Nanobody substitutions against a Bacillus DUF2187 protein

The surface this nanobody covers on its target, a DUF2187 domain-containing protein from Bacillus, consists of strands, adjoining loops and a short helix. Every structure and binding outcome here comes from computation rather than experiment.

Target sequence: MERTISTIKQGDYVQFPHRKDSSLKLTGYVVNILTNTIVVDISEMILSGKYKDIDTRQVVKHGRYKKVRVRKNKAS

Starting nanobody: QVQLVETGGGLVQPGGSLRLSCAASGFTISESALGWARQVPGKGLEWVSRIRIGGATNYQDSVKGRFTISRDNAKSTVYLQMNSLKPEDTAVYYCAKFVVTPFEVEMLWGQGTQVTVSS

Predicted structure:
Amino acid sequence: MERTISTIKQGDYVQFPHRKDSSLKLTGYVVNILTNTIVVDISEMILSGKYKDIDTRQVVKHGRYKKVRVRKNKAS
Amino acid sequence: QVQLVETGGGLVQPGGSLRLSCAASGFTISESALGWARQVPGKGLEWVSRIRIGGATNYQDSVKGRFTISRDNAKSTVYLQMNSLKPEDTAVYYCAKFVVTPFEVEMLWGQGTQVTVSS
């Protein structure tokens, strides 16, 4: 029934298309995992100041997101 | 320029406590997800704890109940209170800042502070 739940957990980062504009990609981390969807918090992306009128919490169907690896770099 | 400077490491006996501090500069810490990662000798870097923009916290299972992450936005400082320390907590601890764009997530970390738990 749940196709990708075993590979995703709270705190993982995911990328997914905006529901109303699939050319717009959104990235945030998983807050909650439900039977058919996940809830993603995108506030970290939004605070760049470049994104208006997008809710910080997004509901995304299973199969509509992909896990994003965290790239690791040393700060100066 | 983002800088993260960790302090507070040292040698401590099993069961002891340490408080790590991370002085952050070049960004507003209340607008970032921040955290701690550690590198155990001979192993890769593993995350330890994170504090979200809204203040919610997450912990690796092995430190839950013993470690507490916090921050002081006015001082631009992140803390890790480590209690009930065990030899397996021995590692270099790094403060981390998460940078999120639509296409990638990057974790930036500082120079690290050594924590050694040994009798």
């Amino acid at each position: 029934m749940e196709r990708t739940i075993s590979t995703i957990k709270q705190g993982d980062y995911v990328q997914f298309p905006h529901r109303k504009d699939s050319s717009l990609k959104l990235t945030g981390y998983v807050v909650n995992i439900l039977t058919n969807t996940i809830v993603v918090d995108i506030s970290e992306m939004i605070l760049s100041g470049k994104y208006k009128d997008i809710d910080t919490r997004q509901v995304v169907k299973h199969g509509r997101y992909k896990k994003v690896r965290v790239r690791k770099n040393k700060a100066s | 320029q983002v800088q993260l400077v960790e302090t507070g490491g040292g040698l401590v006996q099993p069961g002891g406590s340490l408080r790590l501090s991370c002085a952050a500069s070049g960004f507003t810490i209340s607008e970032s997800a921040l955290g701690w990662a550690r590198q155990v000798p001979g192993k890769g870097l593993e995350w330890v704890s994170r504090i979200r923009i809204g203040g919610a916290t997450n912990y690796q299972d092995s430190v839950k109940g013993r470690f507490t992450i916090s921050r002081d936005n006015a001082k631009s400082t992140v803390y890790l209170q480590m209690n009930s320390l065990k030899p397996e907590d021995t590692a270099v601890y790094y403060c981390a800042k998460f940078v999120v764009t639509p296409f990638e997530v990057e974790m930036l970390w500082g120079q690290g502070t050594q924590v050694t738990v040994s009798s």

Numbering is sequential along each chain and follows no antibody scheme. Each design is compared with the parent sequence, the best so far.

1. Q: Does V100I/P102I leave predicted binding increased, decreased or unchanged?
A: Greatly decreased. In the parent's CDR3, Val100 rests against target Tyr13, Thr27, Glu44 and Met45, and Pro102 against target Lys25, Met45 and Tyr51. The new design cannot be placed reliably, and neither substitution can be blamed alone.

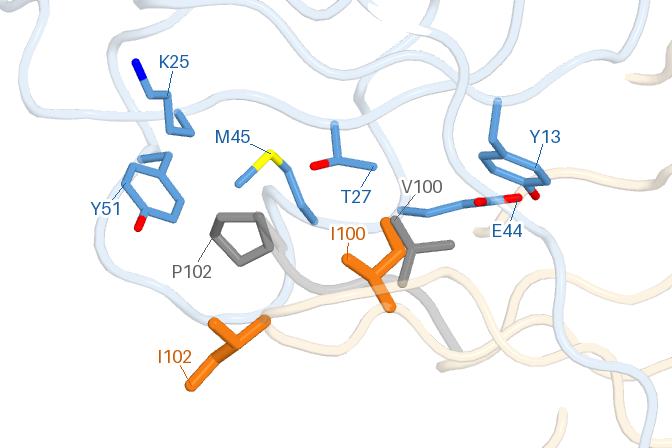
V100I/P102I, with old side chains gray and new ones orange, near target Tyr13, Met45 and Tyr51 in blue. Each close-up shows one of several predicted models, with close polar atoms joined by dashes; the text follows the consensus of the predictions, so the two can differ.

2. Q: Is V100F/E106G modelled as a stronger binder, a weaker binder or no change?
A: A much weaker binder. Phenylalanine may crowd the space binder Val100 occupies, while glycine removes the side chain of Glu106, which hydrogen-bonds to target Asn73. No dependable complex emerges to check either explanation.

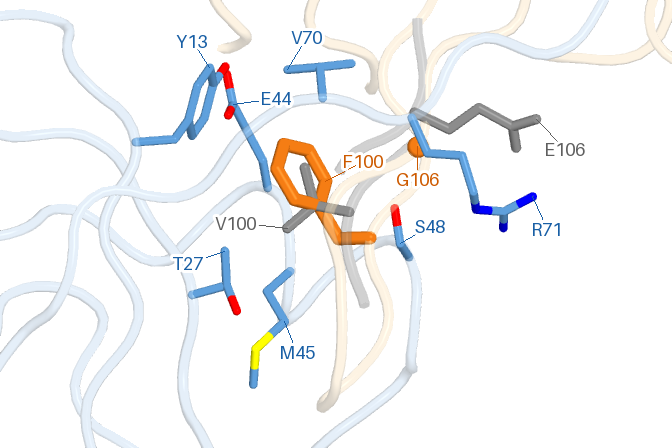
V100F/E106G near target Tyr13, Met45 and Arg71.

3. Q: What is V105L/M107L expected to do to the interaction?
A: It loosens it sharply. CDR3 Val105 and Met107 pair backbone to backbone with the target strand carrying Arg71 and Asn73. Their shapes may support that pairing, but the leucines' placement is too uncertain to tell.

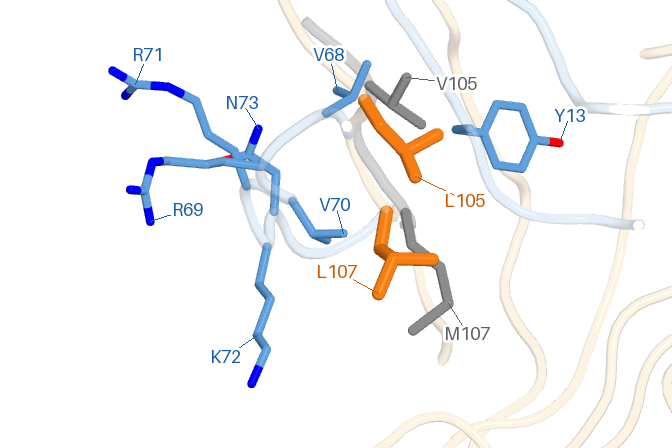
V105L/M107L beside target Tyr13 and Val68 through Asn73.

4. Q: Plainly, does T101D/P102I help or harm predicted binding?
A: It harms it. Binder Asp101 loses threonine's backbone hydrogen bond to target Thr27, and Ile102 keeps proline's contact with target Met45 but not Lys25 or Tyr51. A new backbone bond from binder Val100 to target Ile46 apparently cannot compensate.

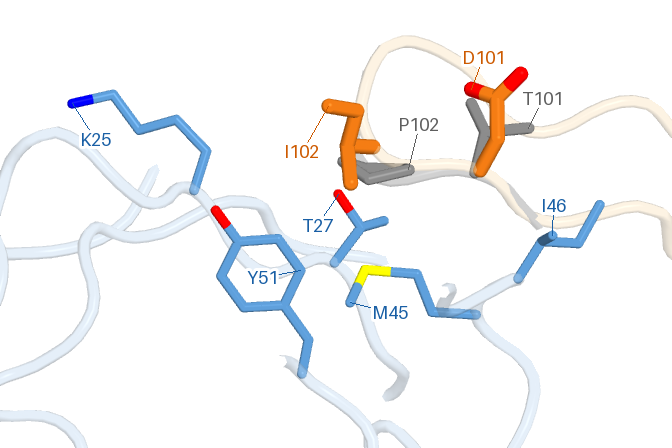
T101D/P102I near target Thr27, Met45, Ile46 and Tyr51.

5. Q: Is A56I harmful or helpful in the model?
A: Neither, apparently. CDR2 Ala56 has no lasting contact, and isoleucine only grazes target Arg57. The parent sequence stays.

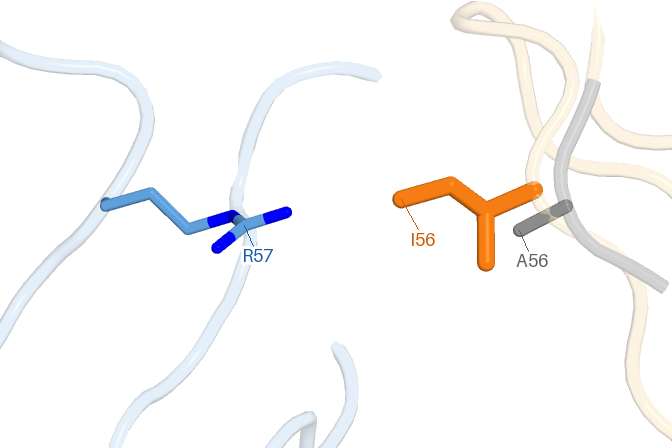
A56I beside target Arg57.

6. Q: Does predicted binding rise, fall or hold with E31D/V100I?
A: It falls steeply. CDR1 Glu31 lies against target Leu47 in the parent, but the variant has no trustworthy placement. Every design replacing binder Val100 fares badly, suggesting a tight fit, though none changes it alone.

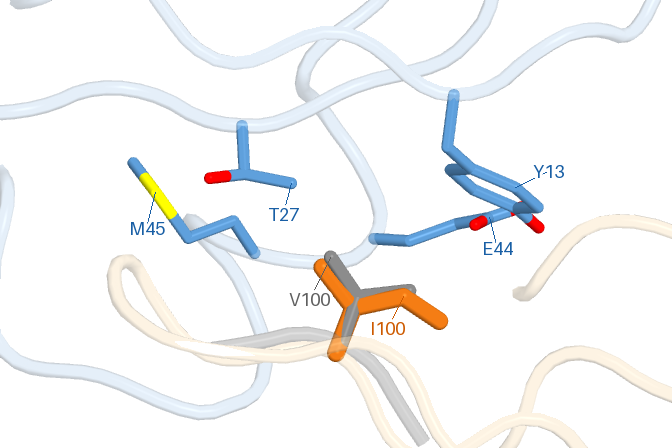
V100I amid target Tyr13, Thr27, Glu44 and Met45.

7. Q: Does F98Y make a stronger, weaker or similar predicted binder?
A: A stronger one. CDR3 Tyr98 keeps phenylalanine's contact with target Tyr13 and also reaches target Val70, probably filling the interface better. Binder Leu45 and Arg52 gain hydrogen bonds to target Lys72 and Gly11, respectively. F98Y is carried forward.

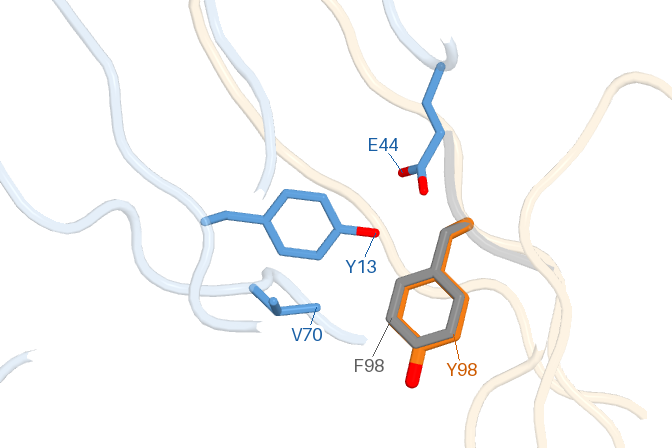
F98Y near target Tyr13, Glu44 and Val70.

8. Q: What does P102M/F103T do to the modelled interaction?
A: Nothing notable; it holds. Binder Met102 preserves proline's backbone bonds to target Gln15 and Thr27 and its packing against target Met45 and Tyr51. Binder position 103 skims the surface with either side chain. Neither substitution is kept.

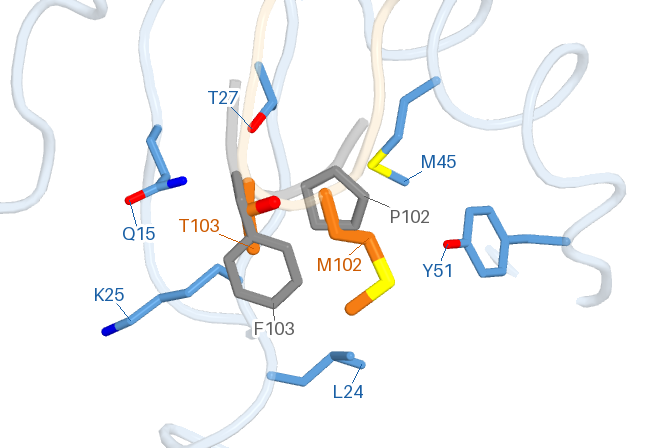
P102M/F103T near target Gln15, Thr27, Met45 and Tyr51.

9. Q: With binder Tyr98 present, does A56I help or harm predicted binding?
A: Neither, really. Alanine and isoleucine both lack a steady partner on the target, and the parent sequence stands.

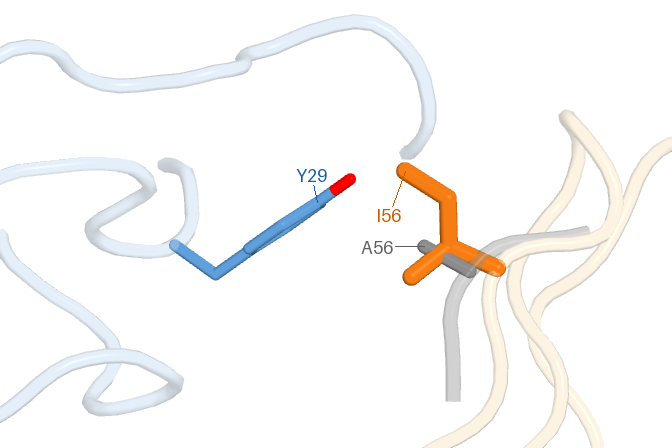
A56I with target Tyr29.

10. Q: Is R52M/P102I predicted to be harmful or helpful?
A: Very harmful, apparently. CDR2 Arg52 hydrogen-bonds to target Gly11 and Tyr13 and forms a salt bridge with target Glu44; methionine retains only the packing against target Tyr29. Binder Ile102 also loses target Lys25, Thr27 and Tyr51, so both substitutions may contribute.

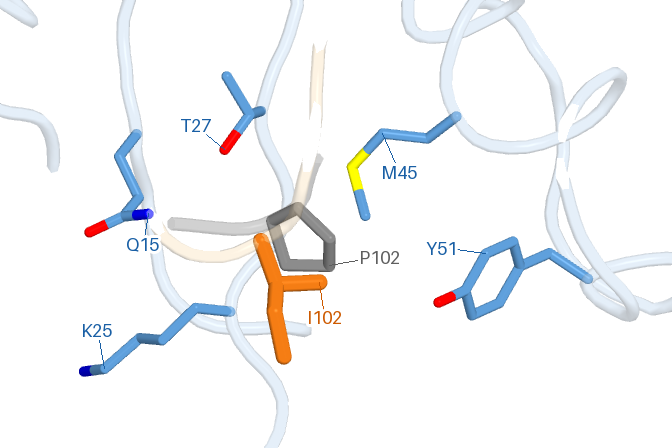
P102I near target Gln15, Thr27, Met45 and Tyr51.

11. Q: Is computed binding increased, decreased or unchanged by R52L?
A: Greatly decreased. Leucine still touches target Tyr29 but cannot supply arginine's hydrogen bonds or charge. This lone substitution suggests that hydrophobic contact is insufficient at binder position 52.

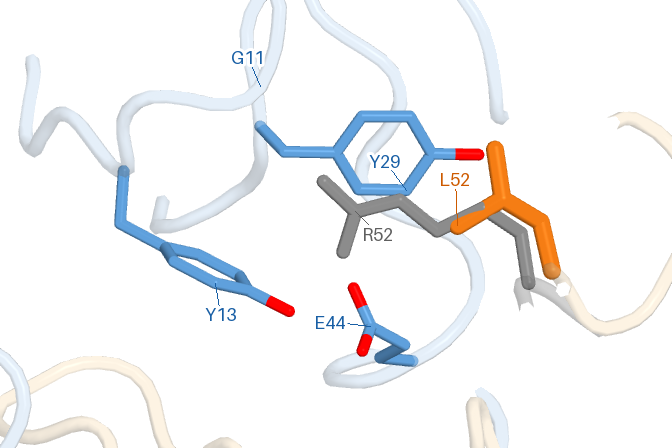
R52L amid target Gly11, Tyr13, Tyr29 and Glu44.

12. Q: Where do predictions put R52Y/I53V: stronger binder, weaker binder or no change?
A: Stronger binder. Binder Tyr52 gives up the salt bridge but still hydrogen-bonds to the target's Gly11 backbone and lies against target Tyr29. The smaller binder Val53 keeps target Leu47 while releasing Ser43 and Glu44. Binder Arg50 and Asn58 also gain contacts. Credit cannot be divided, and both substitutions are kept.

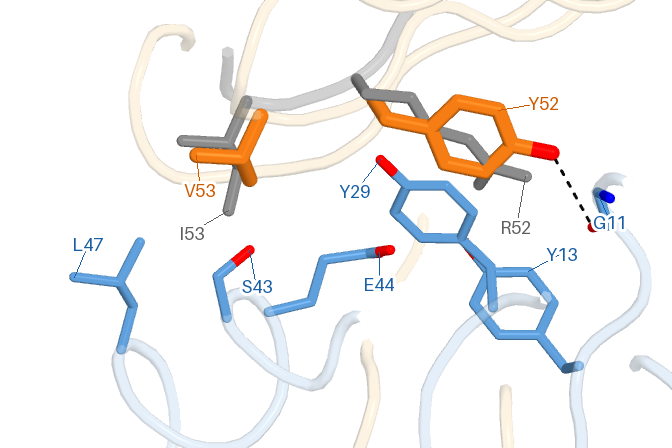
R52Y/I53V near target Gly11, Tyr29, Glu44 and Leu47.

13. Q: What does Y52I/P102N do to the predicted interaction?
A: It loosens it severely. Binder Ile52 trades target Gly11 and Tyr29 for Ser43, while Asn102 loses proline's backbone bonds and packing. Both CDR2 and CDR3 seem to lose their footing.

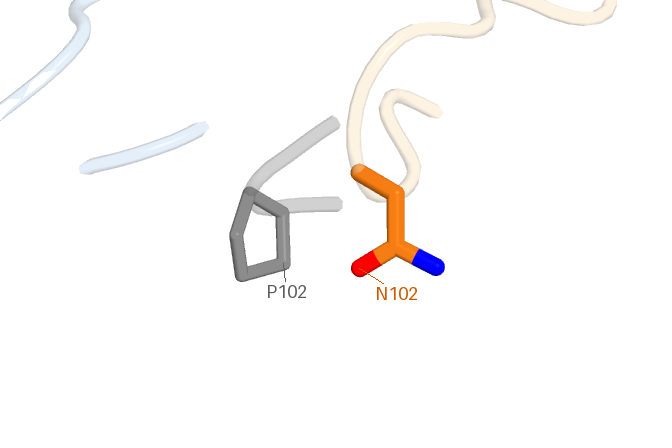
P102N, with the old binder overlaid on the new pose and no target residue close enough to draw.

14. Q: Does G54T help or harm modelled binding?
A: Neither, really. Unlike glycine, CDR2 Thr54 touches and hydrogen-bonds to target Tyr29. The contacts do not explain why this brings no gain, and glycine stays.

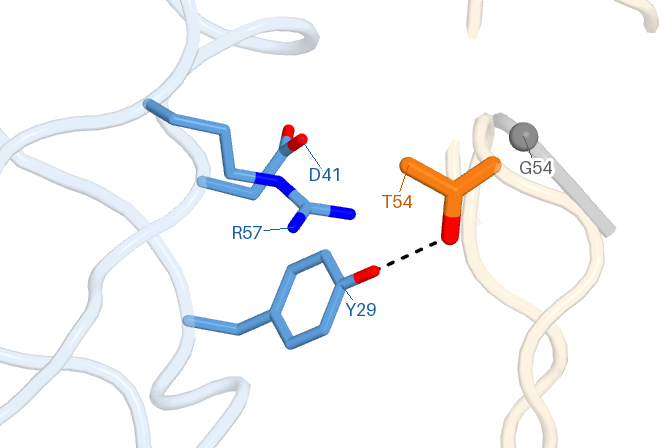
G54T near target Tyr29, Asp41 and Arg57.

15. Q: Is I29V/Y52H expected to be harmful or helpful?
A: Helpful, apparently. Binder His52 keeps a ring against target Tyr29 and hydrogen-bonds to target Glu44 in place of Gly11. CDR1 position 29 has no steady contact before or after, though an indirect contribution remains possible. Both substitutions join the parent sequence.

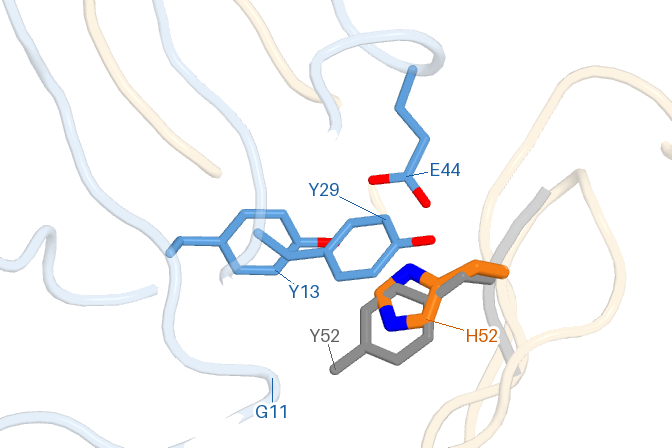
Y52H amid target Gly11, Tyr13, Tyr29 and Glu44.

16. Q: Does H52A increase, decrease or preserve predicted binding?
A: It decreases it greatly. Alanine still meets target Tyr29 but loses the packing and hydrogen bond with target Glu44, while binder Arg50 and Asn58 let go of target Gly11. Histidine may therefore help seat the surrounding loop.

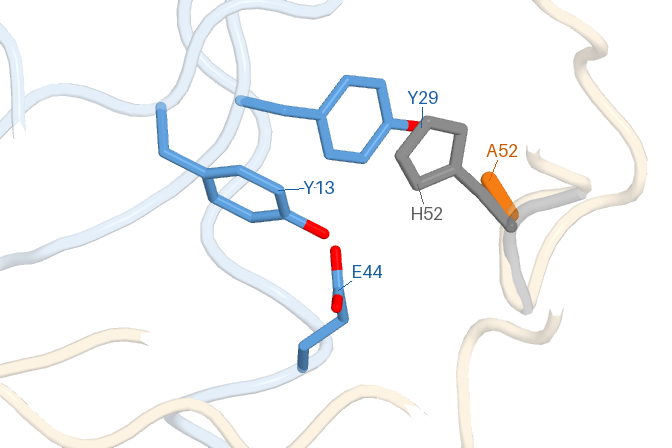
H52A near target Tyr13, Tyr29 and Glu44.

17. Q: Is P102G computed to be a stronger binder, a weaker binder or no change?
A: A weaker binder. Glycine keeps the backbone bonds to target Gln15 and Thr27 but has no side chain to meet target Met45 and Tyr51. Lost packing, perhaps with added flexibility, is the likely cost.

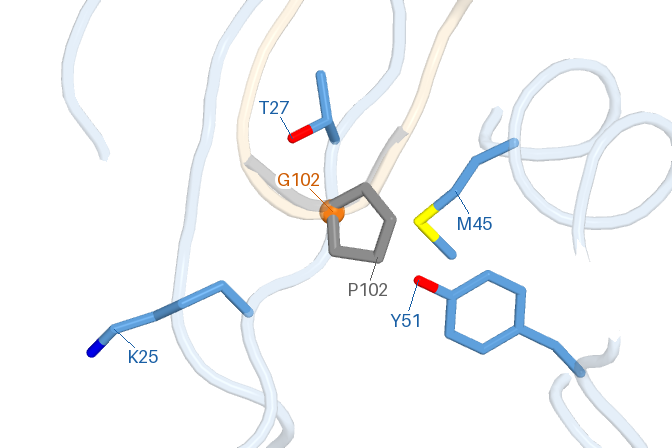
P102G near target Lys25, Thr27, Met45 and Tyr51.

The best overall is design 15, which carries I29V/R52H/I53V/F98Y relative to the start. It is predicted to bind far better than the starting nanobody, with a confidently modelled interface.

Final sequence: QVQLVETGGGLVQPGGSLRLSCAASGFTVSESALGWARQVPGKGLEWVSRIHVGGATNYQDSVKGRFTISRDNAKSTVYLQMNSLKPEDTAVYYCAKYVVTPFEVEMLWGQGTQVTVSS

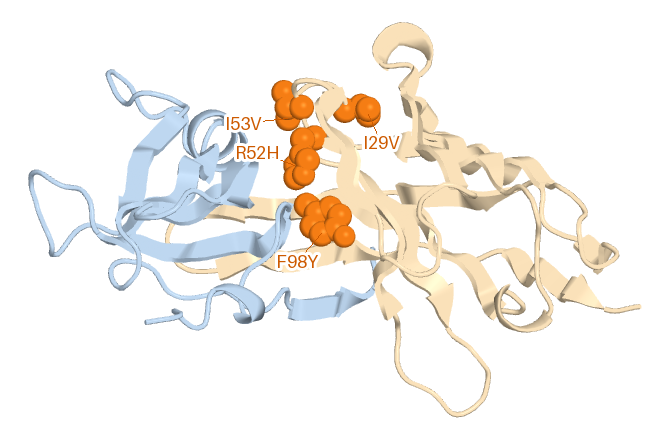
The final complex, with the target pale blue, the binder pale orange and side chains that differ from the start as orange spheres.

The predictions favor a binder whose Val105, Met107 and framework Trp109 pair through their backbones with the target from Arg71 to Ala75. Nearby, they favor tyrosine at binder position 98, against target Tyr13 and Val70. Binder position 102 does best with a nonpolar side chain reaching both target Met45 and Tyr51, as proline and methionine do and isoleucine, asparagine and glycine do not.

At binder position 52, the predictions favor a side chain that lies against target Tyr29 and also hydrogen-bonds to target Glu44 or Gly11. The best design uses histidine, with neighboring Val53 against target Leu47. Nonpolar side chains at position 52 are best avoided. So are larger residues at binder position 100 and leucines at 105 and 107, although that evidence comes only from paired substitutions.